Fitting a nanobody to the phage-like element PBSX protein XkdM

A surface that mixes greasy side chains with charges of both signs poses a chemical problem: a binder must cover the nonpolar parts without leaving buried polar groups unpaired. The site considered here, formed by strands and neighboring loops of the phage-like element PBSX protein XkdM, is such a surface. All structures and binding changes below were predicted by a computational model, not observed in experiments.

Target sequence: MPDFNPNRVMHGNGGTAWWNGKKLTTLQSVEAKVTGDFEDINVCGDPATYRIYNGYLGEGTLVWLKIDSDVLVQMAEAFRTGIMPEITVITAQTQKGTNKVERVAYSDITVDEFMLAKFEKKAKTEQEVPFKFGNFEILETL

Starting nanobody: QVQLVESGGGLVQAGGSLRLSCAASGSILSQHTAGWYRQAPGKQRELVAAILKNGVIFYADSVKGRFTLSRDNAKNTVYLQMNSLKPEDTAVYYCNVKAGRDYWGQGTQVTVSS

This is the structural model for those sequences.
């Protein structure tokens, strides 16, 4: 295959993320997706089906190996007081061999749930934070 | 229409300091993500620092602790204070604003000699 360069294939080991400016040094995985809300519409006398765009929903999940209580304390305070913090997430993945970066910022974040305790004997403890976002911006591209 | 004008670049000894300025037309800086990118010869443009719409400031790892991004809304200007400069900071520095599309300045050269 001419022009194939395996160093241009993205690899998850080059991924990083930040939670409110703090780098997640033990990051295990990140997913963030945008799902469009479309509605089918049919007009009397017209056999075609049309699609109306009604906006989008942003959803993501961060998973890292737990080394502190920063997220626990932040979210516990927010849920008890009803004063939700302003949260920003940034994700980045570096293309091996070129040093190009795909970087996205996510804002207007809500966190609908969090774990007070989850652990097992003889197992590493992960912090999993599902979140929703109302805005995203692409800061760098490959 | 957005116009971005960078200034403050130049030649400096390693360990020195420079302050870059980016003046924008209109009131665009308080409402949009703005920041600085740089490109060294033969390298890809990379993010240096950005202030997001919500006021959160992000710094690339290579500059964190040495560079400070700020803005002055009265002057409609974004600043990058660059301290403890290293030869690897040598690049053309570009101001950027994300307002529906990317707006870029023409760039200002920063050269750090050893």
């Amino acid at each position: 295959m001419p022009d194939f360069n395996p160093n241009r294939v993205m690899h998850g080991n080059g991924g990083t993320a930040w939670w409110n400016g703090k780098k997640l040094t033990t990051l295990q995985s990140v997913e963030a997706k945008v799902t469009g809300d479309f509605e089918d519409i049919n007009v009397c006398g017209d056999p075609a089906t049309y699609r109306i765009y009604n906006g989008y929903l942003g959803e993501g999940t961060l998973v890292w190996l737990k080394i502190d209580s920063d997220v626990l304390v932040q979210m516990a305070e927010a849920f008890r007081t009803g004063i939700m913090p302003e949260i920003t997430v940034i994700t980045a993945q570096t293309q091996k061999g070129t040093n190009k970066v795909e970087r996205v910022a996510y804002s207007d974040i809500t966190v609908d749930e969090f774990m007070l305790a989850k652990f097992e004997k003889k197992a590493k403890t992960e912090q999993e934070v599902p979140f929703k976002f109302g805005n995203f911006e692409i800061l760098e591209t490959l | 229409q957005v116009q971005l004008v960078e200034s403050g670049g130049g030649l400096v000894q390693a360990g020195g300091s420079l302050r870059l300025s980016c003046a924008a037309s209109g009131s665009i800086l308080s409402q949009h993500t703005a920041g600085w990118y740089r490109q060294a010869p033969g390298k890809q443009r990379e993010l240096v620092a950005a202030i997001l719409k919500n006021g959160v400031i992000f710094y690339a790892d290579s500059v964190k602790g040495r560079f400070t991004l700020s803005r002055d809304n009265a002057k409609n200007t974004v600043y990058l204070q660059m301290n403890s400069l290293k030869p690897e900071d040598t690049a053309v520095y570009y101001c950027n604003v994300k307002a529906g599309r990317d707006y870029w300045g023409q760039g200002t050269q920063v050269t750090v000699s050893s």

Residues are numbered sequentially along each chain, not by an antibody scheme. In the starting model, the nanobody's CDR2 lay across the site: L52 touched target A105, N54 hydrogen-bonded to target E86 and T88, V56 touched target T88, and F58 covered target W18, I90 and R103. Binder T33, Y37, L47 and K98 lined the target stretch from E137 to E140. Each mutant was built on the current lead, initially this design, and compared with it.

Mutant 1. F58→L, in CDR2, was predicted to be deleterious. Leucine still touched target I90 and R103 but no longer reached W18, suggesting that the smaller side chain covered this patch less well. Amid other shifts, binder L47 lost its backbone hydrogen bond to target E140. The mutation was dropped.

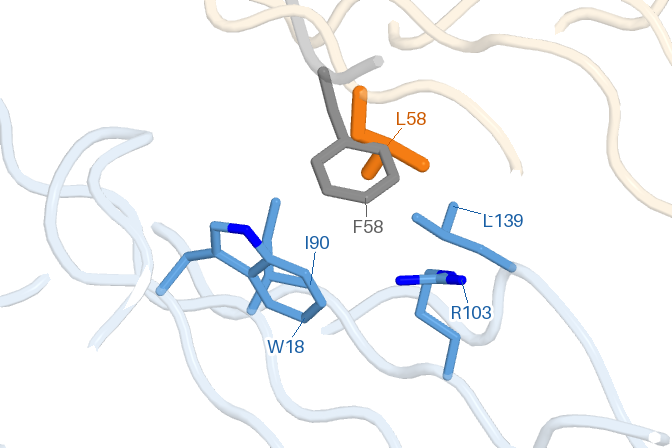
F58→L beside target W18, I90, R103 and L139, with the old side chain in gray, the new one in orange and target residues in blue. Each close-up shows one of several predicted models, with close polar atoms joined by dashes; the description keeps to bonds found in a majority of the models.

Mutant 2. L52→R + F58→Y + K98→R, spanning CDR2 and CDR3, was strongly disfavored by the calculation. The model could not place this nanobody reliably, so its contacts were unknown. A long, charged arginine may have fitted poorly where leucine had met the small, nonpolar target A105, but the mutations could not be judged separately. None was kept.

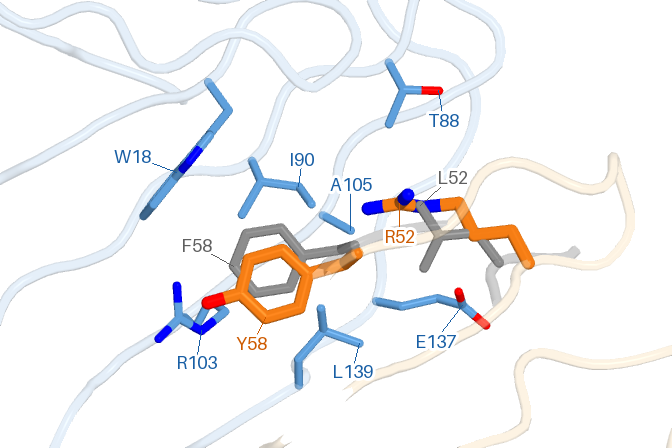
L52→R and F58→Y, laid onto the earlier design's pose, near target W18, I90, R103 and A105.

Mutant 3. F58→D was predicted to be neutral. Aspartate gave up target W18, stayed against I90 and R103, and formed a salt bridge with R103. Binder L47 also came to rest on that arginine. The charge pair plausibly made up for the missing ring, a compensation leucine could not offer. The starting design remained the current lead.

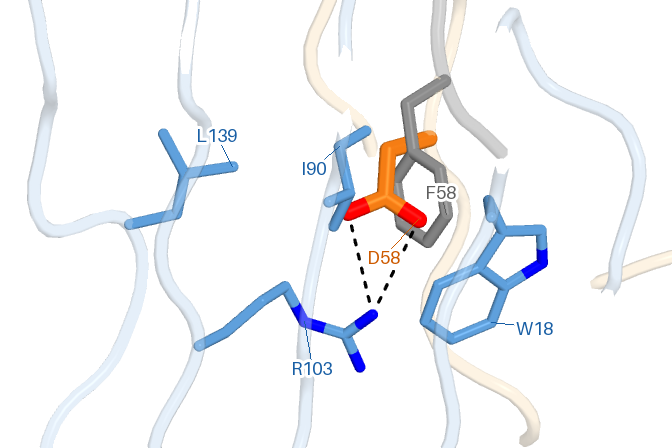
F58→D with target W18, I90, R103 and L139.

Mutant 4. With F58→K, predicted affinity was much lower, and the mutation was discarded. No dependable binding arrangement emerged. Lysine would have removed the ring and put a positive charge beside target R103, so repulsion was a reasonable inference, especially as the opposite charge had been tolerated.

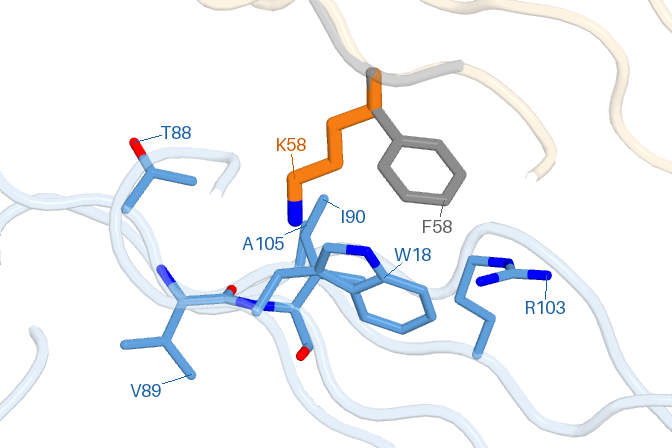
F58→K, superimposed on the earlier design's pose, near target W18, I90 and R103.

Mutant 5. V56→F, in CDR2, was predicted to be beneficial. Valine had touched only target T88, whereas phenylalanine kept that contact and extended to the target loop at N20 and G21. Glycine leaves its backbone exposed, offering a surface on which a flat ring can lie, and the wider coverage probably explained the gain. This mutant became the current lead.

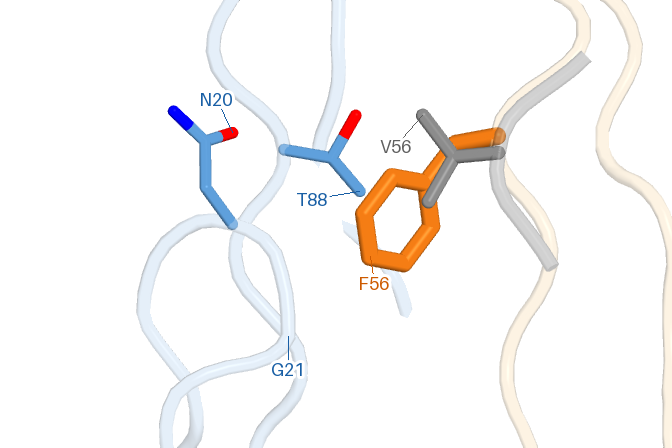
V56→F with target N20, G21 and T88.

Mutant 6. L52→R + N54→I + K98→Y was far inferior by the score and was set aside. Its position on the target was too uncertain to interpret. Isoleucine could not have reproduced the hydrogen bonds from binder N54 to target E86 and T88. Arginine again replaced a nonpolar contact with target A105, and tyrosine displaced the lysine that had bonded to the backbone of target I138. Any of these could have contributed.

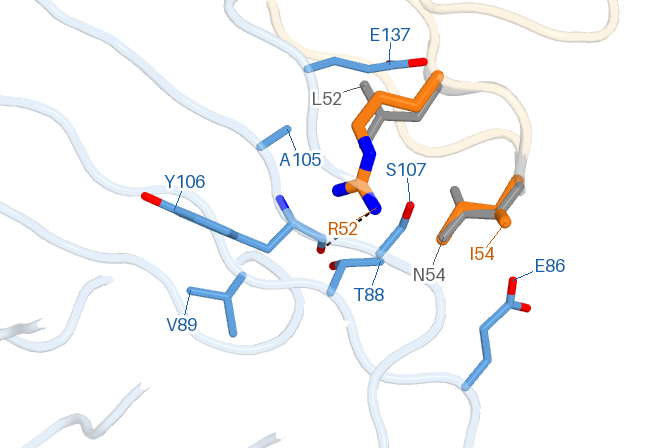
L52→R and N54→I near target E86, T88, A105 and E137.

Mutant 7. Y59→F, in CDR2, left predicted affinity essentially unchanged. Neither residue touched the target consistently, so the hydroxyl apparently mattered little. A hydrogen bond that the current lead made from framework K64 to the backbone of target G21 disappeared without evident cost. Tyrosine was retained.

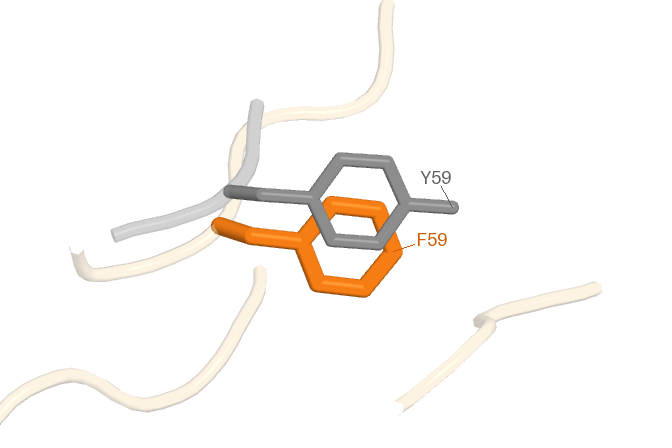
Y59→F, with no target residue close enough to be drawn.

Mutant 8. K53→R, also in CDR2, was neither favored nor disfavored by the calculation. Both side chains only grazed target N135 and E137, so exchanging one long cation for another changed little despite the nearby acid. Binder Y37 gained packing on target L139, while binder K64 again lost its bond to target G21. The current lead stood.

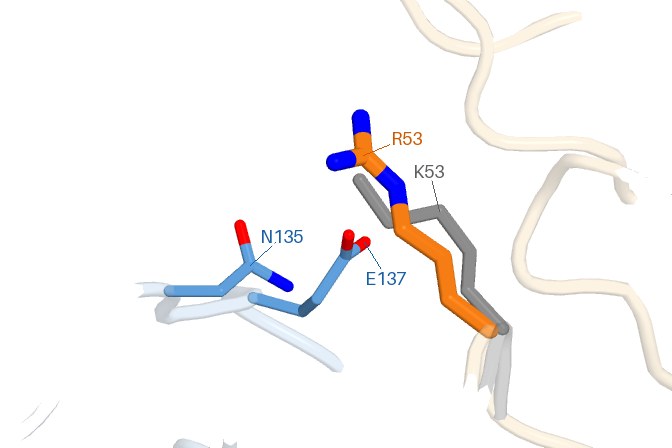
K53→R beside target N135 and E137.

Mutant 9. For K53→G + F56→L + K98→R, predicted affinity was lower. Glycine made no lasting contact, and leucine touched target N20 and T88 but missed G21. Arginine added a hydrogen bond to the backbone of target L139, while binder T33 stopped packing on target E137. The shorter reach at position 56 fitted the earlier comparison of valine with phenylalanine, though its share of the loss was not isolated. These mutations were not carried forward.

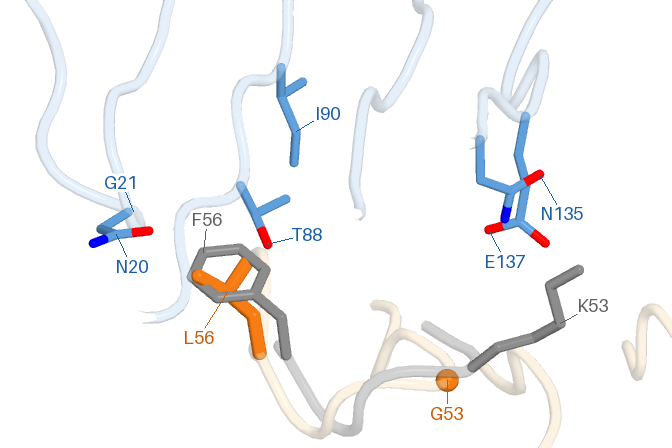
F56→L and K53→G with target N20, G21, T88, N135 and E137.

Mutant 10. T33→K + L52→Y + K53→Y, spanning CDR1 and CDR2, was predicted to be strongly deleterious and was rejected. The model settled on no trustworthy complex. Binder T33 had hydrogen-bonded to target E137 and L52 had fitted against target A105. Larger residues may have crowded these close contacts, but that remained conjecture.

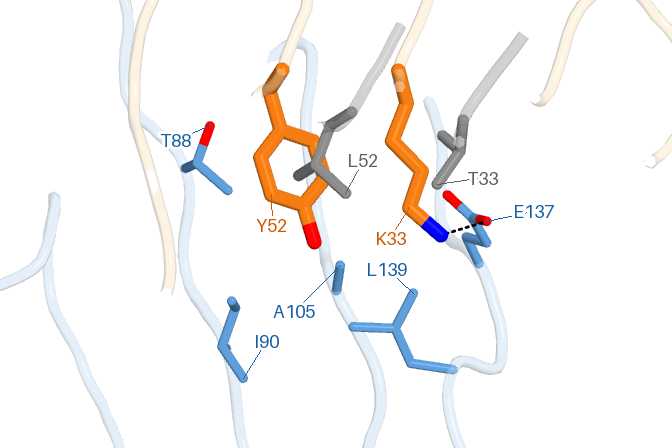
L52→Y and T33→K near target A105, E137 and L139.

Mutant 11. T33→K + K53→Y + F58→Y was heavily disfavored by the calculation. Binder K33 lay against target L139 instead of pairing with E137, and threonine's hydrogen bond was gone. Binder Y53 packed on target N135 and hydrogen-bonded to D108 and, through its own backbone, to E137. Binder Y58 bonded to target R103 but lost W18. Meanwhile binder L52, F56 and K98 lost their packing on target A105, G21 and L139, respectively. The new hydrogen bonds apparently did not repay the disturbed fit, and the current lead was unchanged.

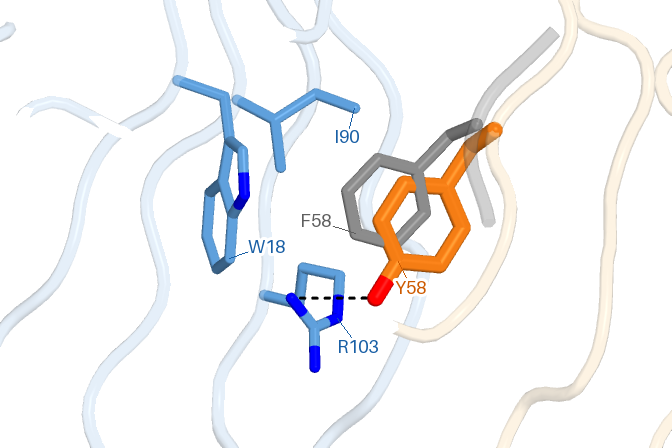
F58→Y with target W18, I90 and R103.

Mutant 12. Q31→L + K53→Q + F58→D was superior by the score. Position 31, in CDR1, had no persistent target contact before or after. Glutamine, whose amide can both donate and accept hydrogen bonds, bonded to target N135, which lysine had only brushed. Aspartate traded target W18 for a salt bridge with R103 and touched I90 and L139. Around them, binder L47, F56 and K98 gained packing on target R103, I90 and E137, respectively. Since F58→D alone had been neutral in the starting design, the gain might have come from Q53, from aspartate working alongside F56, or from the combination. All three mutations passed into the new current lead.

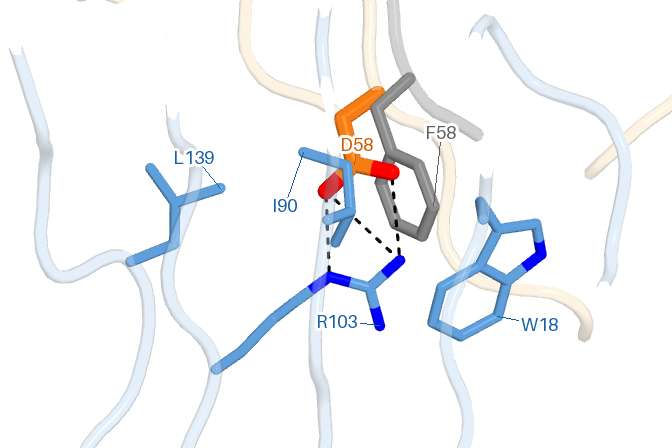
F58→D near target W18, I90, R103 and L139.

Mutant 13. K98→G, in CDR3, sharply lowered predicted affinity. The mutant could not be positioned with confidence. In the current lead, lysine had lain against target E137 and L139, offering a hydrocarbon stem for packing and a positive tip near the acid. Glycine removed both and may also have loosened the loop. Lysine stayed.

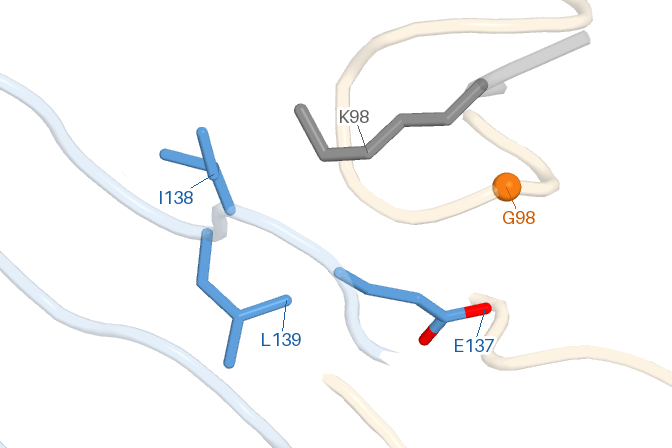
K98→G beside target E137, I138 and L139.

Mutant 14. N54→S + F56→A + Y59→W, all in CDR2, scored as markedly inferior and was abandoned. No credible placement was found. Serine may have been too short to bridge target E86 and T88, and alanine could hardly have replaced a ring spanning target N20, G21, T88 and I90. Tryptophan added bulk where tyrosine had only skimmed target R103. The individual effects were unresolved.

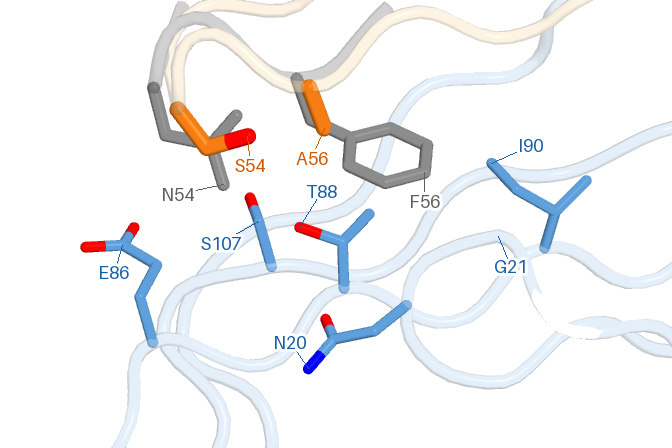
F56→A and N54→S, laid onto the earlier design's pose, near target N20, G21, E86, T88 and I90.

Mutant 15. D58→S was predicted to be highly deleterious. Serine lost the salt bridge and made only glancing contact with target I90, R103 and L139. Binder L47 also lost its backbone bond to target E140, and new packing by binder A50 and N54 did not compensate. Being small and polar was evidently insufficient: with the ring gone, this position appeared to depend on the negative charge. Aspartate was kept.

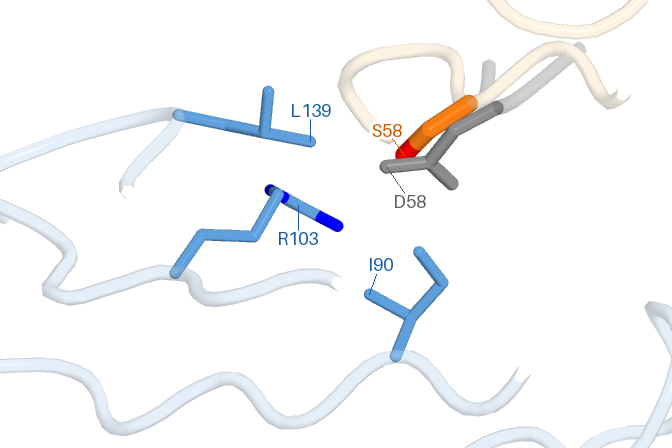
D58→S with target I90, R103 and L139.

The best design overall was mutant 12, carrying Q31→L + K53→Q + V56→F + F58→D. Its predicted binding was far better than that of the start, although the modelled interface was only moderately confident.

Final nanobody: QVQLVESGGGLVQAGGSLRLSCAASGSILSLHTAGWYRQAPGKQRELVAAILQNGFIDYADSVKGRFTLSRDNAKNTVYLQMNSLKPEDTAVYYCNVKAGRDYWGQGTQVTVSS

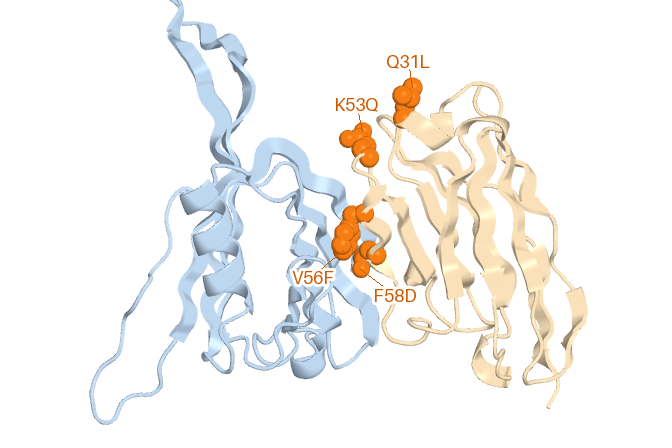
The whole final complex, with the target in pale blue, the binder in pale orange and side chains that differ from the start as orange spheres.

For this target, the predictions favor an aromatic ring at binder position 56, covering target N20, G21, T88 and I90. At binder position 58 they favor aspartate paired with target R103, or phenylalanine reaching target W18, and they disfavor leucine, serine and lysine. They also favor a long side chain at binder position 98, with lysine lying along target E137 and L139.

With less certainty, because these positions changed only in combination, the predictions favor keeping the binder's small polar T33 at target E137, aliphatic L52 at target A105 and amide N54 at target E86 and T88. Binder Q53 is a plausible partner for target N135, while positions 31 and 59 show little direct role. Framework Y37 and L47, which bond to target L139 and E140 in the model, were never varied. The changes to avoid, on these predictions, are positive charge facing target R103, shrinking binder position 56 or 98, and probably added bulk at binder positions 33 and 52.